Side-chain choices in a minibinder against succinoglycan biosynthesis protein Ex

The target is succinoglycan biosynthesis protein Ex from Rhodovulum.

Target sequence: MSRRLPRRILIAAFLAAALAEPAAAMQTQISGSVRLRDGDTPVVGGVPVRLSGLTCDERGSQMGDRATARLWDIIGRQHLTCVLNGETTYDRQVGRCYLPDGRDIAEILISEGYCGRCARYDPQRTYVKAQRHAGRYRGAMPGYCRPR

Starting binder: MDPAEAMRRLQRLIASGEIRSVEDLRRFFEEHPESIYVIVRKPKPGVSSADSENPDDYDYFVYHRGVLRPFFDYESFKRYMEENR

The two are predicted to dock like this:
């Protein structure tokens, strides 16, 4: 084993490295018609999606009901395309969802002040400018969502 | 099988490495002919990053209306997506 390994490791390691593919290399998106669940969860083609980097007040509060109504107005009868990051939370896929014109629905909600940026779940800082545009989020901001 | 369960199963099989080729995707969608619109992209052989910003580094697979369509060239994938939005 060891004597074949030195010479054949160079060839086999080179060939194995050239042929090796990383696990989870494939990336998925889902597209389809939209229903809302729980006021803040788009269900796209039957697949519930947790919008990453977003926090909204709960349905039943004034802010939460306004956010739900605005989300539905933004979507209307349009399809969404959601880029999924491979994570799940409870029964939801995690990702970002886009209108047919390319606008990110979470970015719209944050920039208009209907929801806040959740810093814990926005490590790429995608929504920093949207939150700055809206000013301080006036709803209930969970402690784990505050910027450090 | 409903679309939510099919999507969860697809993601599990990708994460576990049981789906890593176009043949694996074809078998999956033959068993799950739901009316979902799924786009799968896979880095070409030899690409070192699953997060490459170069769209030419990927093969694209579109499952739409019961048909899995492979695109090995970004321009043909982009054209298909623009025509079928």
């Amino acid at each position: 084993m060891s004597r074949r390994l030195p010479r054949r490791i160079l060839i086999a390691a080179f060939l194995a490295a050239a042929l090796a593919e990383p696990a989870a290399a494939m990336q998925t998106q889902i597209s389809g018609s939209v229903r809302l669940r729980d006021g803040d969860t788009p269900v796209v083609g039957g697949v519930p999606v947790r919008l990453s980097g977003l926090t909204c007040d709960e349905r039943g509060s004034q802010m939460g009901d306004r956010a739900t109504a605005r989300l539905w107005d933004i979507i209307g009868r349009q399809h969404l395309t959601c880029v999924l990051n491979g994570e799940t939370t409870y029964d939801r896929q995690v990702g970002r969802c886009y209108l047919p014109d390319g606008r990110d629905i979470a970015e719209i909600l944050i920039s208009e002040g209907y929801c806040g940026r959740c810093a814990r779940y926005d490590p790429q800082r995608t929504y920093v400018k949207a939150q700055r545009h809206a000013g301080r989020y006036r709803g209930a901001m969970p402690g784990y969502c505050r910027p450090r | 099988m409903d679309p939510a369960e099919a999507m969860r199963r697809l993601q599990r099989l990708i994460a576990s490495g049981e789906i890593r080729s176009v043949e694996d995707l074809r078998r999956f969608f033959e068993e799950h002919p739901e009316s979902i619109y799924v786009i799968v992209r896979k880095p070409k052989p030899g690409v070192s990053s699953a997060d490459s910003e170069n769209p030419d580094d990927y093969d694209y697979f579109v499952y739409h209306r019961g048909v899995l369509r492979p695109f090995f060239d970004y321009e043909s994938f982009k054209r298909y997506m623009e025509e079928n939005r």

All structures and binding effects here are computed predictions, not experimental measurements.

Problem: How does Y37H+V40A, in the binder's first strand, compare with the starting baseline?

Solution: Predicted binding is weaker. In the baseline, Y37 pairs its backbone with target S31, and V40 rests against target M26. The variant cannot be placed reliably. Smaller side chains may cover this target edge less well, but their effects are not separated.

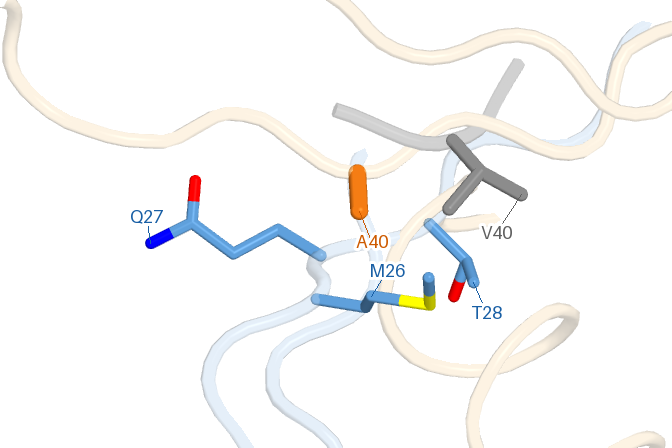
V40A overlaid on the baseline pose near target M26, Q27 and T28, with the old side chain gray, the new one orange and target residues blue. Throughout, dashed lines are the polar contacts of just the one model drawn; the discussion ignores those that don't recur across predictions.

Problem: What does L10Q+V40G do in the first helix and strand?

Solution: It is expected to reduce affinity. Binder L10 grazes target T28 beforehand, and the new contacts are uncertain. Glutamine adds polarity, while glycine removes the side chain that meets target M26 and may loosen the strand.

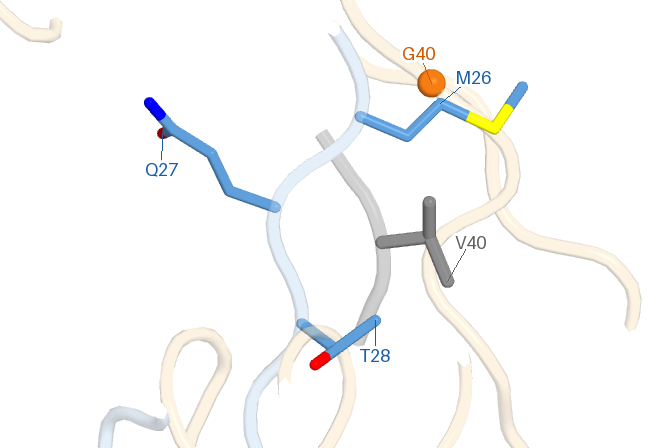
V40G overlaid on the baseline pose near target M26, Q27 and T28.

Problem: How does the helix substitution A15Q fare?

Solution: Predicted affinity increases, and this variant becomes the baseline. Alanine has no lasting target contact, whereas the longer, polar glutamine hydrogen-bonds to the backbone of target G86. Binder R8 also gains a bond to the backbone of target D91, so the helix may be better anchored to this loop.

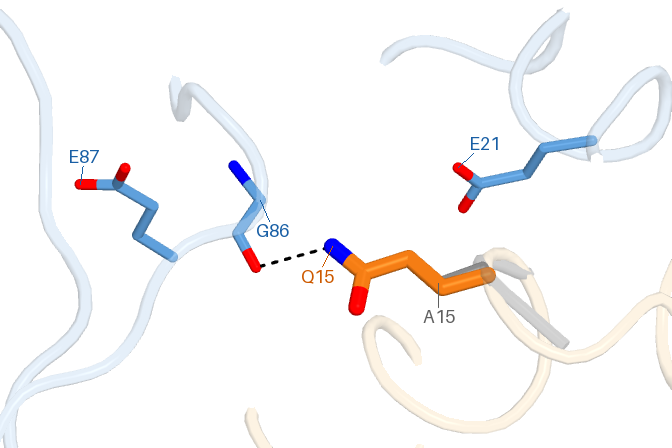
A15Q near target E21, G86 and E87, with the old binder overlaid on the new pose.

Problem: What follows from A4L+Q15E in the same helix?

Solution: Predicted binding is much weaker, and no dependable pose emerges. Leucine may crowd the spot where small A4 meets target P48. Charged glutamate cannot donate a hydrogen bond as glutamine can, which may cost the link to target G86.

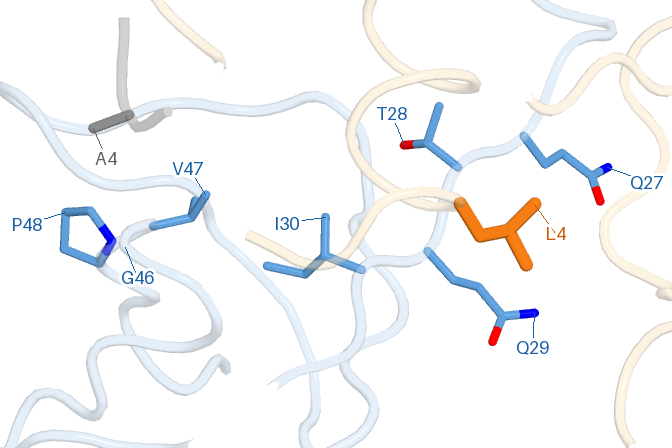
A4L overlaid on the baseline pose near target residues including G46, V47 and P48.

Problem: How does M7S+R41N affect binding?

Solution: The calculation strongly disfavors it. Baseline M7 nestles among target I30, V47 and Q93, while binder R41 pairs with target Q27 and adds a side-chain hydrogen bond. The new arrangement is unresolved, but both replacements are shorter and probably sacrifice packing.

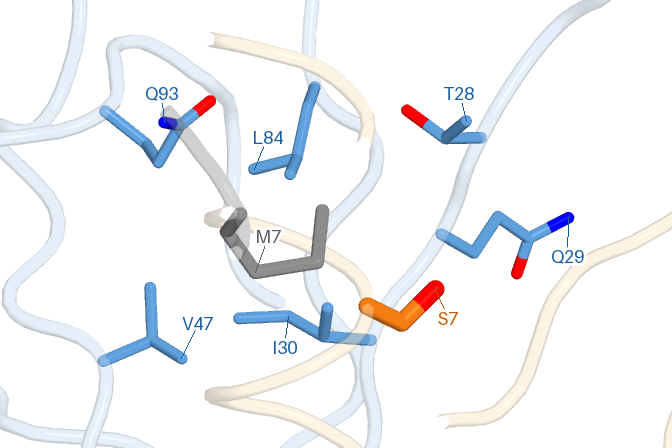
M7S overlaid on the baseline pose near target residues including I30, V47, L84 and Q93.

Problem: What about R41Q alone?

Solution: Predicted affinity decreases. Glutamine could in principle keep the backbone pairing with target Q27, though no reliable model shows this. Arginine's length or charge may be what suits the position.

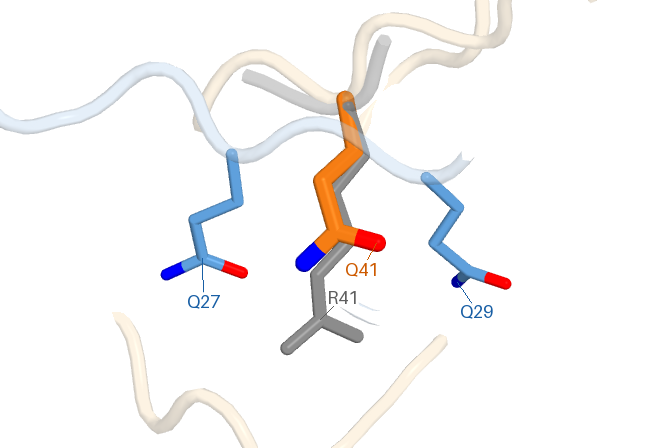
R41Q overlaid on the baseline pose near target Q27 and Q29.

Problem: How does the strand substitution V40W compare?

Solution: The variant is expected to be a weaker binder, with uncertain placement. Compact, strand-forming valine fits against target M26, where tryptophan's broad ring may be too bulky.

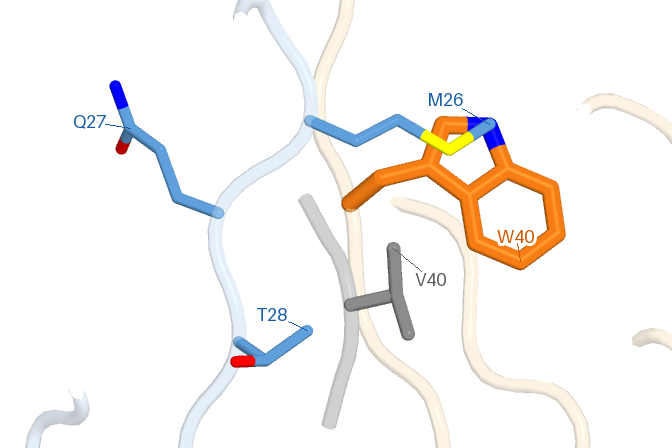
V40W overlaid on the baseline pose near target M26, Q27 and T28.

Problem: What does Y58G do in the second strand?

Solution: Predicted affinity decreases sharply. Binder Y58 only brushes target Q27, and the variant has no trustworthy pose, so contacts explain little. Replacing an aromatic residue with flexible glycine may undermine the binder's own sheet.

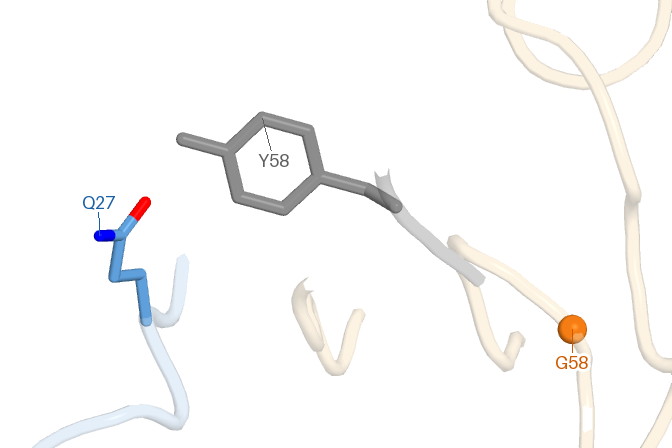
Y58G overlaid on the baseline pose beside target Q27.

Problem: How does the helix substitution Q15R fare?

Solution: It is expected to reduce affinity greatly. Glutamine bonds to the backbone of target G86, while arginine's contacts cannot be assigned. Alongside the alanine and glutamate variants, this suggests that a neutral amide of moderate length suits the site.

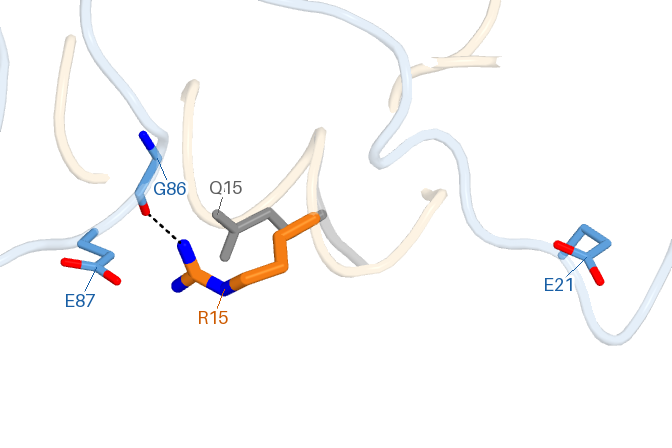
Q15R near target E21, G86 and E87.

Problem: What happens with I36D, in the loop before the first strand?

Solution: Predicted binding is much stronger, giving a new baseline. Isoleucine has no persistent target contact, and aspartate only skims target I30. Binder M7 trades target I30 for T28 and L84, and binder L10 settles against target T28. The benefit may be indirect, perhaps through a loop shape that seats the helix better.

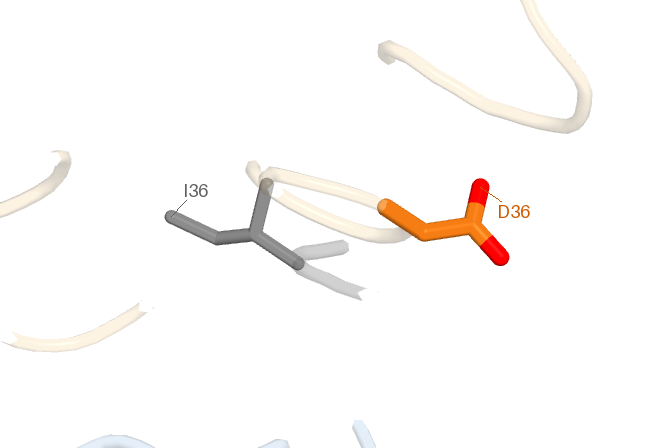
I36D, with no target residue close enough to draw.

Problem: How does L10T+D36E compare?

Solution: This is expected to be a far weaker binder, and its pose is unresolved. Threonine is less suited to helices and may lose leucine's packing against target T28. Glutamate keeps the charge near target I30 but adds length. Either substitution could be responsible.

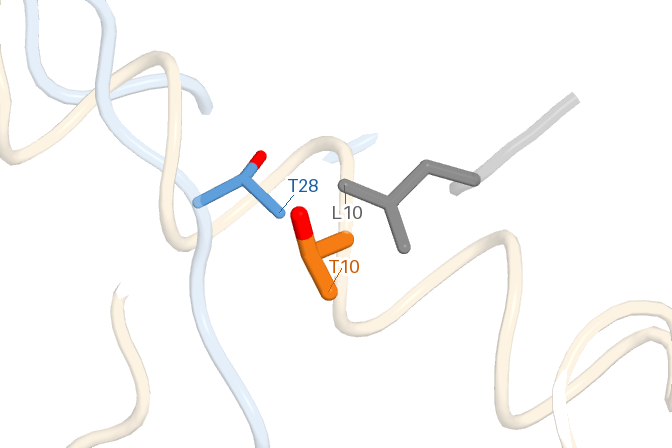
L10T overlaid on the baseline pose beside target T28.

Problem: What does R8Q+Y37W do?

Solution: It is expected to enhance affinity, and both substitutions enter the baseline. Binder position 8 exchanges its bond to target D91 for light contacts with target T88 and Y90 through Q93. Tryptophan keeps the backbone pairing with target S31 and adds packing there, while binder M7 shifts from target T28 to I30. Neither substitution can be credited alone.

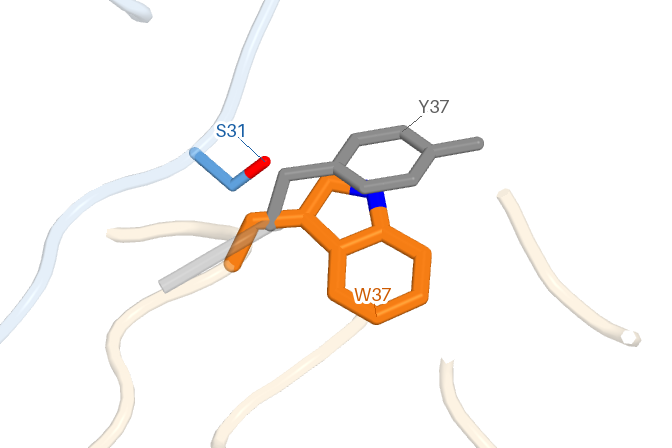
Y37W beside target S31.

Problem: How do the binder loop substitutions G46F+S52E fare?

Solution: The calculation disfavors them. Neither original residue holds a steady target contact, nor does the new phenylalanine, although E52 gains a hydrogen bond to target Q27. The contacts do not explain the decline; losing a flexible glycine may strain the loop.

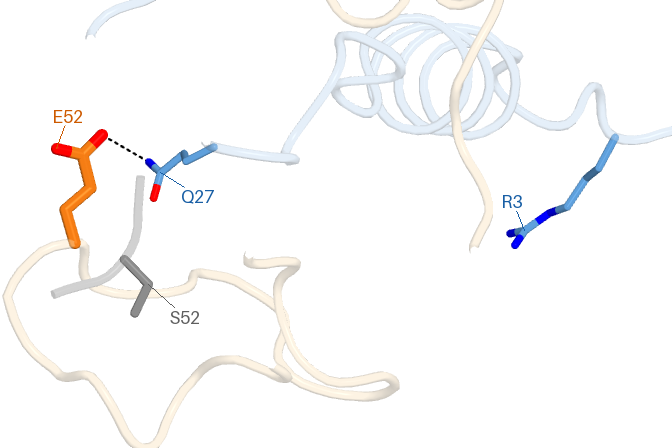
S52E near target R3 and Q27.

Problem: What is the effect of H32N+V40R?

Solution: Predicted binding is far weaker, with no convincing bound arrangement. Binder H32 lies in a loop without a regular target partner. Arginine at 40 puts a long, charged side chain where valine meets nonpolar target M26, a plausible but unisolated cause.

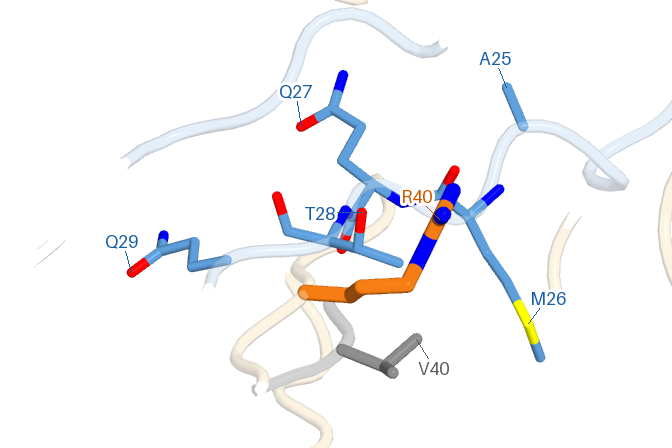
V40R overlaid on the baseline pose near target A25 through Q29.

Problem: How does I14A+G46N compare?

Solution: Predicted affinity drops steeply, and the new contacts are unknown. Binder I14 reaches from the helix to target M26, which alanine is probably too short to do. Binder G46 has no stable target contact, but replacing it may also matter.

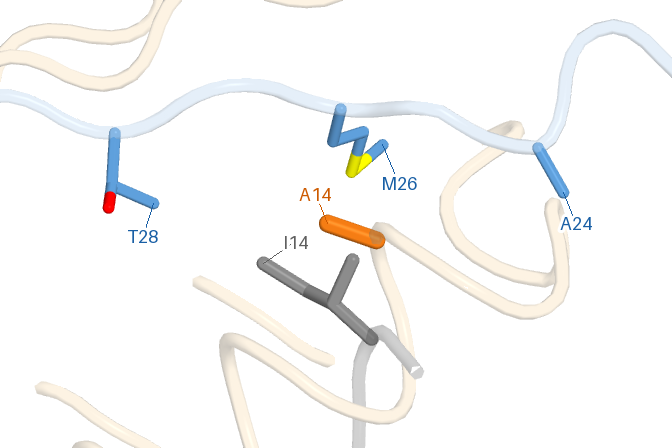
I14A overlaid on the baseline pose near target A24, M26 and T28.

Problem: What happens with S35L+W37Y?

Solution: The calculation favors this variant, which becomes the baseline. Neither serine nor leucine at loop position 35 engages the target steadily, and tyrosine keeps tryptophan's contacts with target S31. Binder M7 moves from target I30 to T28, binder A50 packs against target A25, and binder R85 moves from target H79 to P100. Binder R41 loses its side-chain bond to target Q27. These scattered shifts reveal no clear cause.

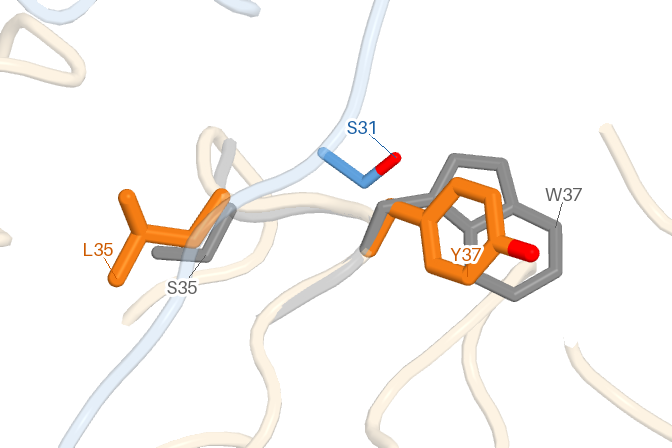
S35L+W37Y with target S31.

Problem: How does the helix substitution Q11R fare?

Solution: Predicted binding is much weaker. Glutamine hydrogen-bonds to target T28 and Q93, whereas arginine keeps the T28 bond and leans on target L84 and G86. Binder R41 and D51 gain bonds to target Q27, but binder M7 loses target T28, L84 and Q93. The longer side chain may disturb the helix's seating.

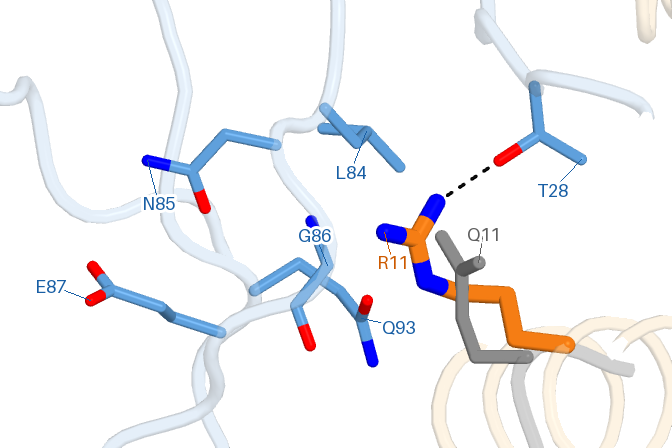
Q11R near target residues including T28, L84, G86 and Q93.

Problem: What does the strand substitution R41Y do?

Solution: It is expected to reduce affinity substantially. Tyrosine retains arginine's pairing and packing with target Q27 and adds packing and a hydrogen bond to target Q29. Binder Q8 also bonds to the backbone of target D91. However, binder M7 loses target T28 and L84, which may outweigh those gains.

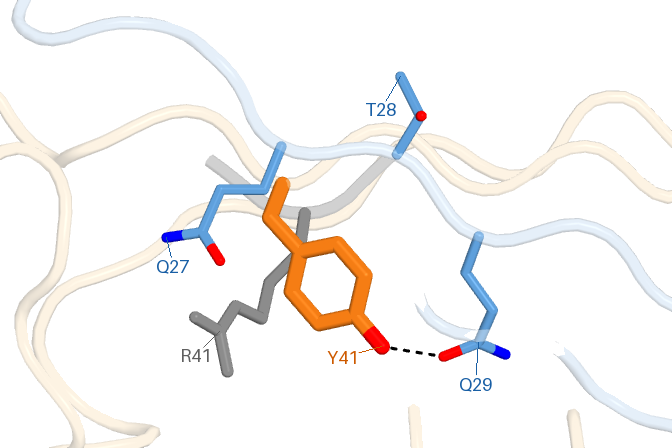
R41Y near target Q27, T28 and Q29.

The best variant overall carries R8Q+A15Q+S35L+I36D and is predicted to bind much more strongly than the start.

Final binder: MDPAEAMQRLQRLIQSGEIRSVEDLRRFFEEHPELDYVIVRKPKPGVSSADSENPDDYDYFVYHRGVLRPFFDYESFKRYMEENR

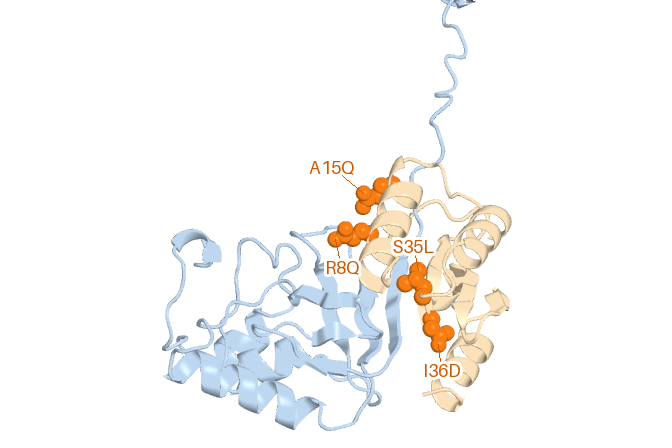
The final complex, with the target pale blue, the binder pale orange and side chains that differ from the start as orange spheres.

The predictions favor a binder strand whose positions 37, 39 and 41 pair with the backbone of target S31, Q29 and Q27. Tyrosine or tryptophan serves at 37, and arginine is preferred at 41. Target M26 appears to want nonpolar neighbors, supplied by binder I14, I19 and compact V40.

Along the helix, the favored pattern is small A4 against target P48, hydrophobic M7 and L10 around target T28, and glutamines at 8, 11 and 15. Binder Q11 bridges target T28 and Q93, while binder Q8 and Q15 bond to the target backbone at Y90 and G86.

The calculations also favor binder D36 and Y58 despite little direct contact. They argue against arginine at 11 or 15, glycine at 58 and bulk at 40, and, less certainly because the substitutions come in pairs, against shrinking the nonpolar side chains at 7, 14 and 40.